Client: The target is holo-[acyl-carrier-protein] synthase: MPTIGCDLVQIDRMQNVQGIAKRLLSPKEYSQFQELHGQRQKEFLAGRFAAREAIVKALPIPVAYSEIEVDPKDVIHYQGYQIQVSISHDGPFAMAVAIACKEESVCE

The starting nanobody is: QVQLQESGGGLVQPGGSLRLSCAASGFTVSDYDVSWVRQAPGEGREWVSTIKADGGRTYYADSVKGRFTIARDNVKNTLYLLMDSLKSDDTAVYYCARRRGRFFGDYYWGQGTQVTVSS

Consultant: All structures and binding effects here come from computation, not measurement.

Client: Numbering each chain sequentially, what does R99P do in the binder's CDR3?

Consultant: R99 forms a salt bridge with target E53, rests against V56 and hydrogen-bonds to Y65. The mutant ranks worse. It cannot be placed reliably on the target; proline may lack the reach or distort the loop.

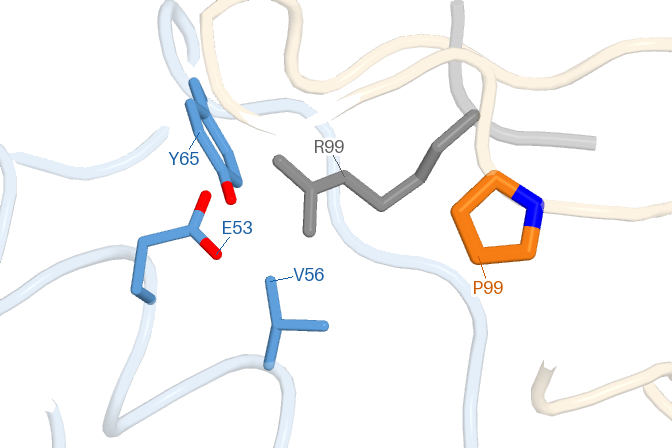
R99P near target E53, V56 and Y65, with the old side chain gray, the new one orange and target residues blue. In every panel, a dashed line is a polar contact in that particular model; some don't hold up in repeat predictions, and the text doesn't count them.

Client: What about K52E+F104Y+Y107L?

Consultant: K52 hydrogen-bonds to the backbone of target V56 and L59, F104 contacts target R23, and Y107 meets target P62 and V63. This combination is predicted to diminish binding. No dependable pose emerges. Glutamate cannot donate lysine's hydrogen bonds, but no single replacement can be blamed.

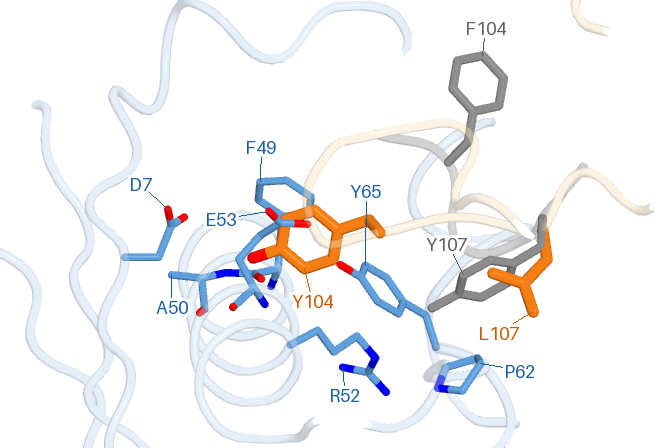
F104Y+Y107L, laid onto the earlier design's pose, with target F49, E53, P62 and Y65.

Client: And R102H?

Consultant: R102 makes salt bridges with target D7 and E53, hydrogen-bonds to L8's backbone and leans on F49. The mutant is expected to be a weaker binder. Its placement is uncertain; the shorter, mostly neutral histidine probably cannot maintain those salt bridges.

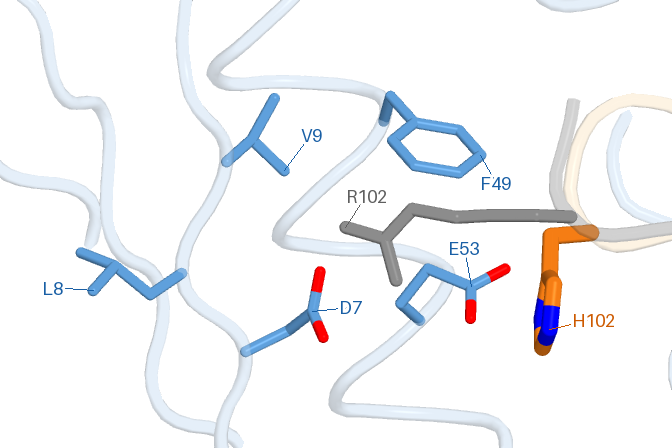
R102H with target D7, L8, F49 and E53.

Client: How does R102G fare?

Consultant: It replaces the same arginine, anchored to target D7 and E53, and ranks far better, becoming the template for further mutants. Glycine only grazes target F49 and E53. Binder F103 gains contact with target R13 while losing its backbone hydrogen bond to R23, and binder F104 reaches target I20. Removing the side chain may let the neighboring aromatics settle.

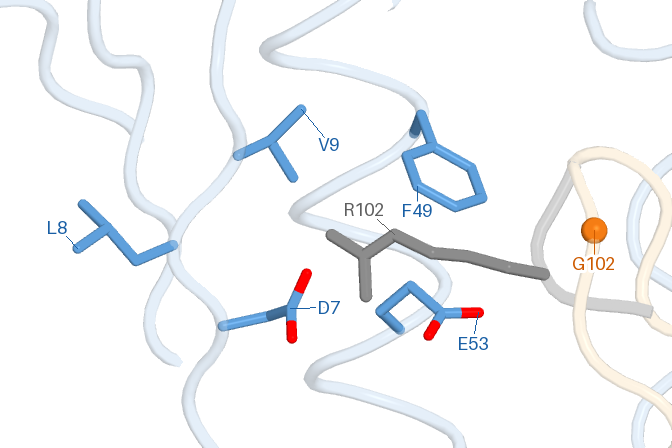
R102G with target D7, L8, F49 and E53.

Client: What happens with R100N+F103W+Y107I?

Consultant: R100 has no consistent partner, F103 sits against target R13, M14, I20 and F49, and Y107 touches target P62. The set is predicted to boost binding and becomes the template. N100 stays unengaged, W103 keeps the same partners, and I107 contacts target P62 and V63. Binder S35 now meets target P62, and binder F104 forms a backbone-to-backbone hydrogen bond with target Y65, while binder R99 loses its salt bridge and its hydrogen bond to Y65. Better hydrophobic fit is plausible, though the replacements' effects cannot be separated.

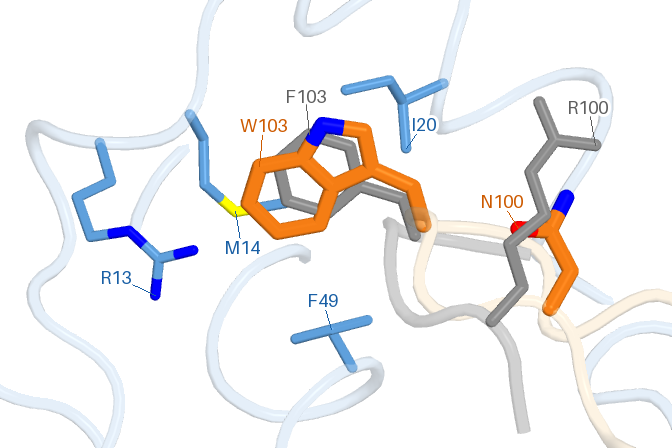
R100N+F103W with target R13, M14, I20 and F49.

Client: And G102S+F104H+D106T?

Consultant: G102 skims target F49 and Y65. F104 lies against target I20, R23 and L24, and D106 pairs with that arginine's charge. The mutant is predicted to bind far more weakly. S102 makes little contact, H104 hydrogen-bonds to target R23 but leaves L24 and Y65, and T106 loses the salt bridge. Any of these could contribute.

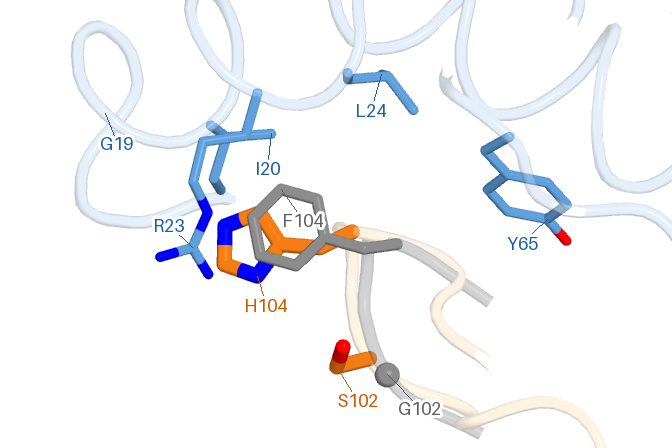
G102S+F104H with target I20, R23, L24 and Y65.

Client: What does I107T do?

Consultant: I107 covers target P62 and V63. The replacement is expected to reduce affinity. Threonine holds no lasting contact, binder S35 leaves target P62, and binder F104 loses its backbone bond. This nonpolar patch seems to prefer a nonpolar partner.

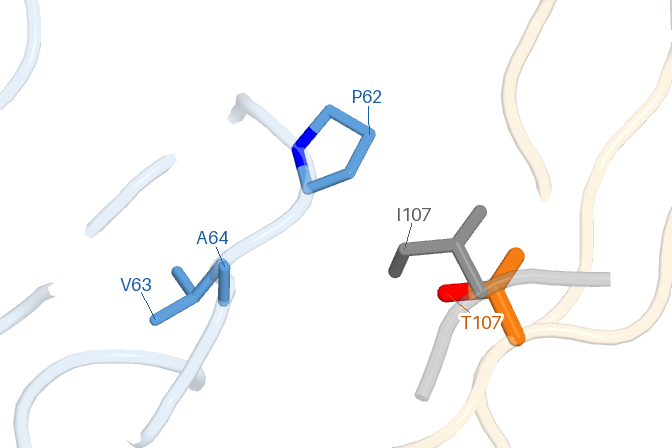
I107T with target P62, V63 and A64.

Client: How about G101S?

Consultant: G101 has no persistent contact with the target. The mutant is predicted to bind more tightly and becomes the template. Serine has no partner either, and the only addition is binder K65 approaching the like-charged target K102. The contacts do not explain the gain.

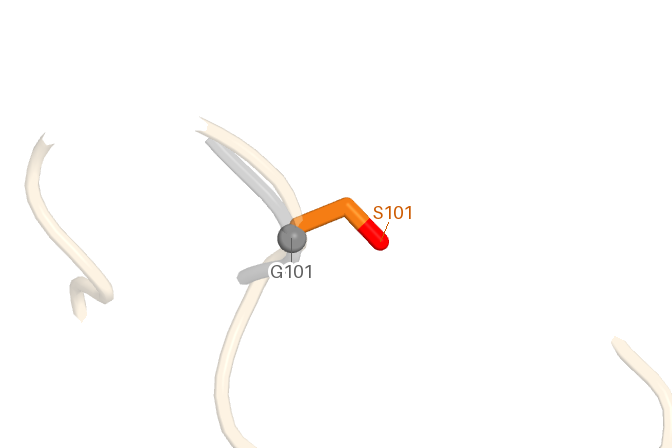
G101S, with no target residue close enough to draw.

Client: And G105V?

Consultant: G105 brushes target V63, A64 and Y65. This mutant ranks far worse. Valine presses against target Y65, while binder R99 loses both its contact with that ring and its hydrogen bond to target V63's backbone. The added bulk probably displaces the arginine.

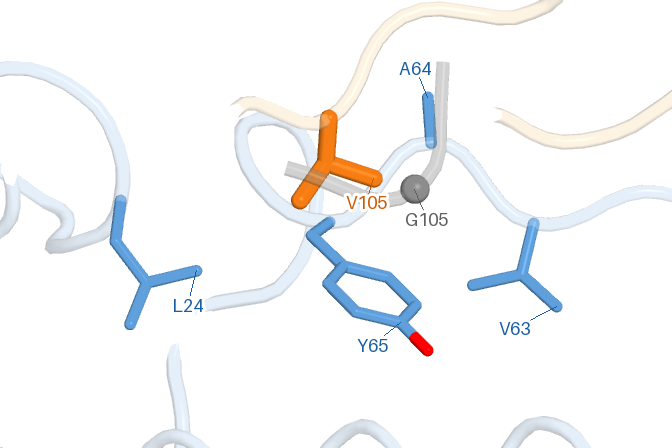
G105V with target V63, A64 and Y65.

Client: What about F104P?

Consultant: F104 engages target I20, R23 and L24 through its ring and Y65 through its backbone. Proline is predicted to diminish binding greatly. Of those partners only R23 remains, and binder W103 loses target R13. Proline lacks both an aromatic ring and a backbone NH, which likely undermines both roles.

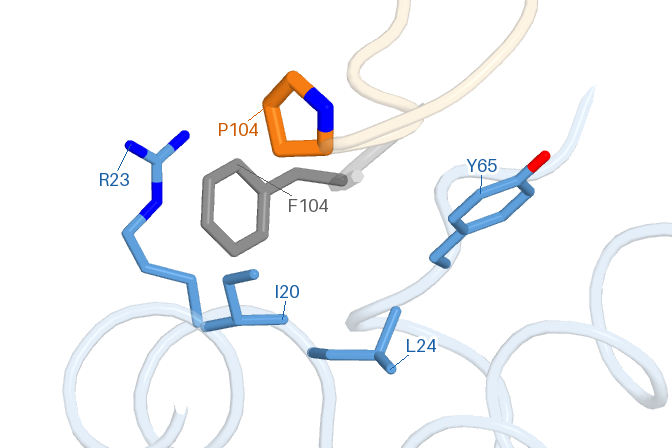
F104P with target I20, R23, L24 and Y65.

Client: How does R99N+G102A+F104L compare?

Consultant: R99 touches target V56, Y65 and the V63 backbone, G102 grazes target F49 and Y65, and F104 has the partners just described. The mutant is expected to be a much weaker binder. N99 keeps the backbone bond but shifts to target P62, A102 makes only glancing contacts, and L104 retains just target R23. Binder D106 also loses its salt bridge, and binder W47 leaves target P62. The cause may be shared among the replacements.

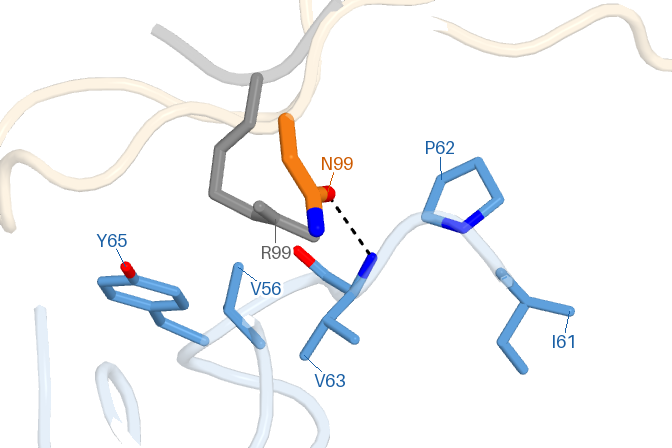
R99N with target V56, P62, V63 and Y65.

Client: And F104W on its own?

Consultant: The phenylalanine spans target I20, R23 and L24. Tryptophan ranks worse. It preserves the backbone bond with target Y65 and contact with R23, but loses I20 and L24. Fit to that hydrophobic pair seems to matter beyond aromatic character.

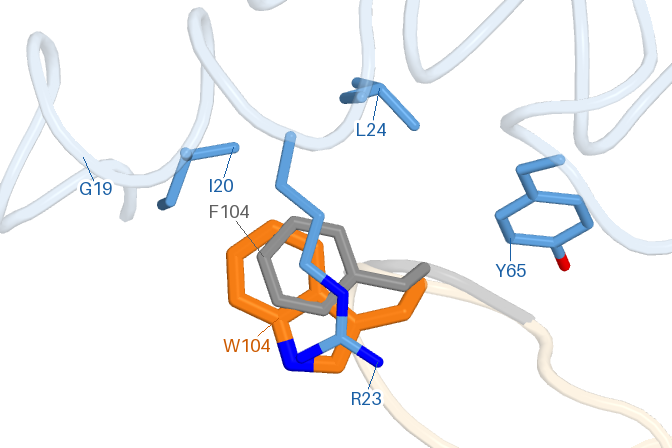
F104W with target I20, R23, L24 and Y65.

Client: What does S35A do in CDR1?

Consultant: S35 rests on target P62. The mutant ranks about the same, so the template keeps serine. Alanine makes the same contact, suggesting the hydroxyl contributes little.

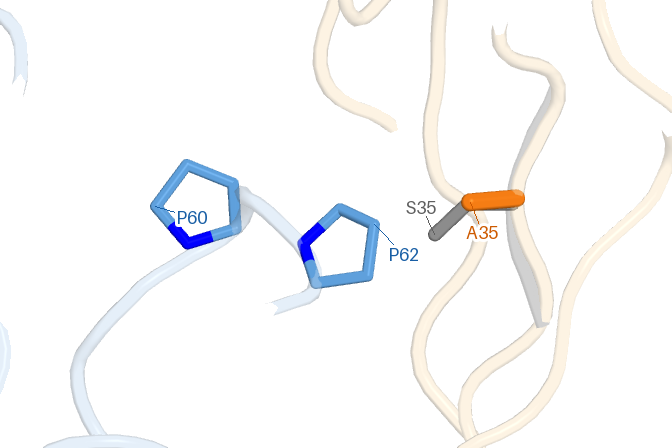
S35A with target P60 and P62.

Client: What if G102R is made in this template?

Consultant: G102 lightly touches target F49 and Y65. Arginine is expected to reduce affinity sharply. Its salt bridges with target D7 and E53 return, as does the hydrogen bond to L8, but it sits near the positive target R13, and binder W103 loses target I20. Binder R99 also trades its bond to target V63 for polar contacts with E53 and Y65. The charge pairs apparently cannot repay the repulsion and disturbed packing.

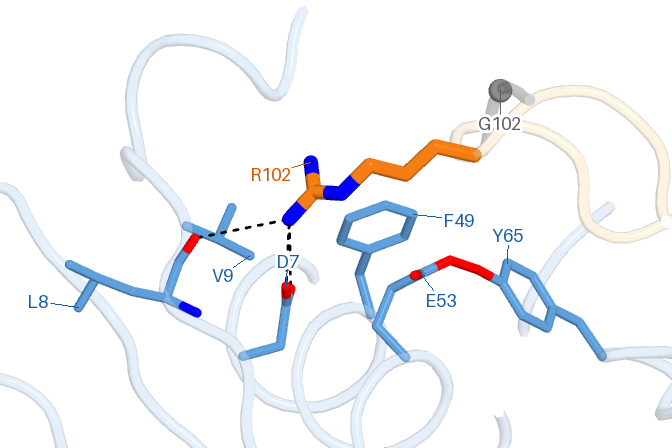
G102R with target D7, L8, F49, E53 and Y65.

Client: And D33Y?

Consultant: D33, in CDR1, scarcely reaches target V56. The mutant is predicted to bind more weakly. Tyrosine meets target K57, but binder K52 loses its bond to target L59, and binder R99 loses target V63 and Y65. The ring may crowd those neighbors.

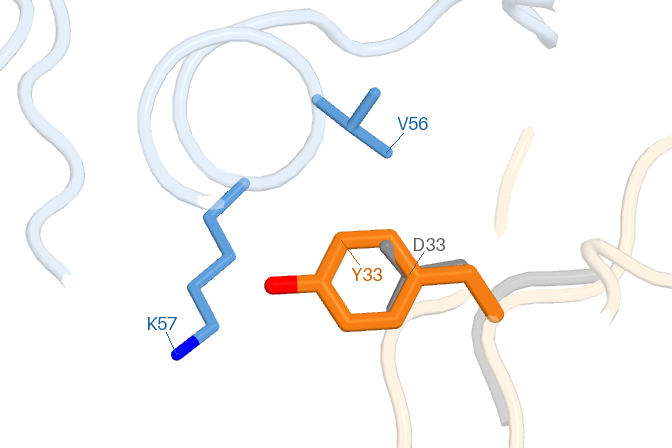
D33Y with target V56 and K57.

Client: How about W103E?

Consultant: W103 nestles among target R13, M14, I20 and F49. Glutamate ranks far worse. Only the I20 contact survives. Despite the nearby arginine, this largely hydrophobic site probably suits a broad ring better than a carboxylate.

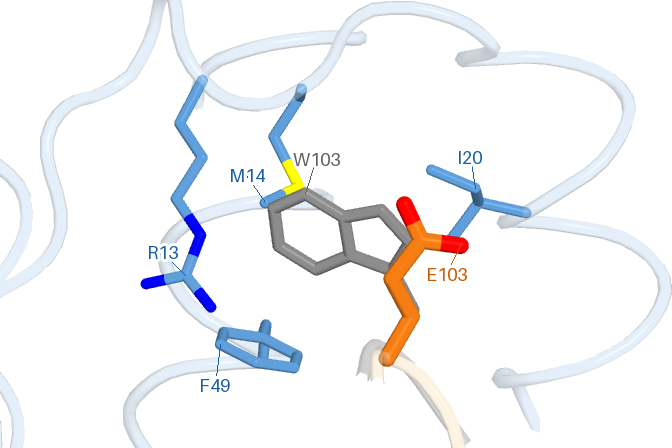
W103E with target R13, M14, I20 and F49.

Client: What happens with R99Y?

Consultant: R99 lies along target V56 and Y65 and bonds to V63's backbone. Tyrosine is predicted to diminish binding. It moves onto target P62, which binder S35 and I107 vacate, and binder F104 loses its backbone bond. Binder N100 takes over target V56 and Y65, suggesting a rearranged loop that fits less well.

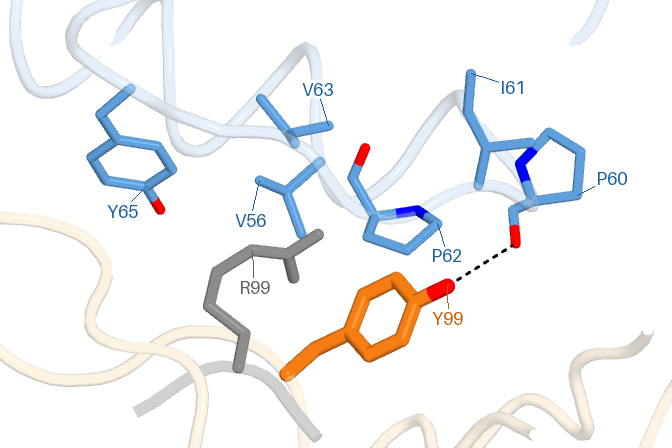
R99Y with target V56, P62, V63 and Y65.

Client: And G105L?

Consultant: G105 just skims target V63, A64 and Y65. The mutant is expected to be a far weaker binder. Leucine contacts target Y65 and bonds to its backbone, but binder R99 leaves target V63 and Y65 for E53, and binder W103 loses target R13. As with valine, a side chain here seems to cost more than it adds.

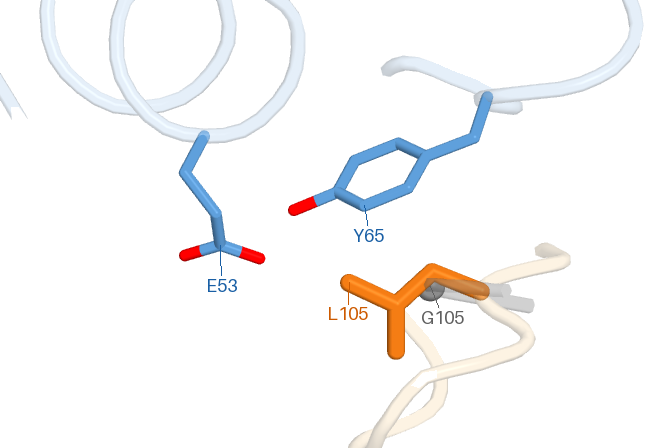
G105L with target E53 and Y65.

Client: What about G102I?

Consultant: G102 makes only faint contact with target F49 and Y65. The mutant is predicted to bind much more weakly. With no reliable pose there are no contacts to interpret, though the result fits a need for glycine's small size or backbone freedom.

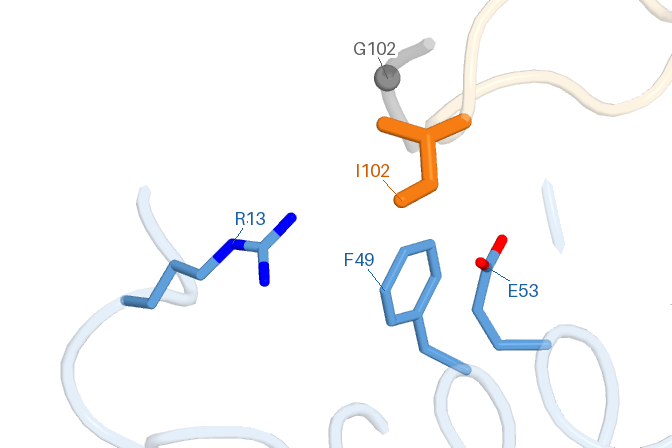
G102I with target R13, F49 and E53.

Client: Which design is best overall?

Consultant: The template carrying R100N+G101S+R102G+F103W+Y107I ranks far better than the start, and its interface is predicted with confidence. Its sequence is: QVQLQESGGGLVQPGGSLRLSCAASGFTVSDYDVSWVRQAPGEGREWVSTIKADGGRTYYADSVKGRFTIARDNVKNTLYLLMDSLKSDDTAVYYCARRNSGWFGDIYWGQGTQVTVSS

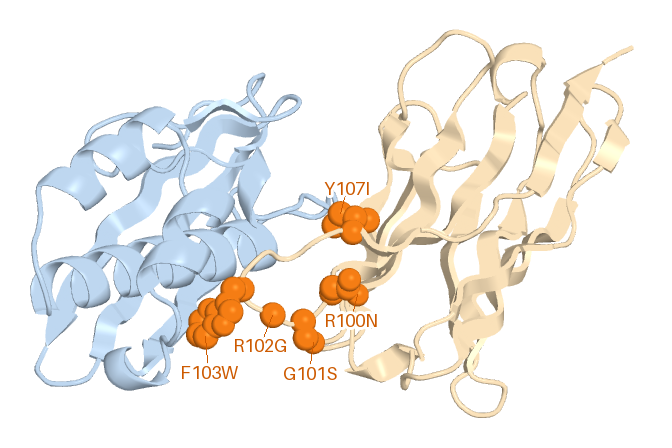
The final complex, with the target pale blue, the binder pale orange and side chains that differ from the start as orange spheres.

Client: So what does this target want from a binder?

Consultant: The predictions favor a CDR3 built around hydrophobic fit: a large aromatic at 103 against target R13, M14, I20 and F49; phenylalanine at 104 against target I20, R23 and L24, with its backbone bonded to Y65; and a nonpolar residue such as isoleucine at 107 over target P62 to A64. They also favor arginine at 99, glycine at 102 and 105, and, for unclear reasons, serine at 101.

In the model, binder W47, T50, Y59 and a small residue at 35 surround target P60 to P62. Binder K52 bonds to the target's backbone, and binder D106 and D62 pair with target R23 and K102, respectively. Of these binder positions, only 35 is varied alone.

The predictions argue against bulk at binder positions 33, 102 and 105, proline at 99 or 104, glutamate at 103 and threonine at 107. They also discourage pursuing salt bridges to target D7 and E53 at the expense of the loop's packing.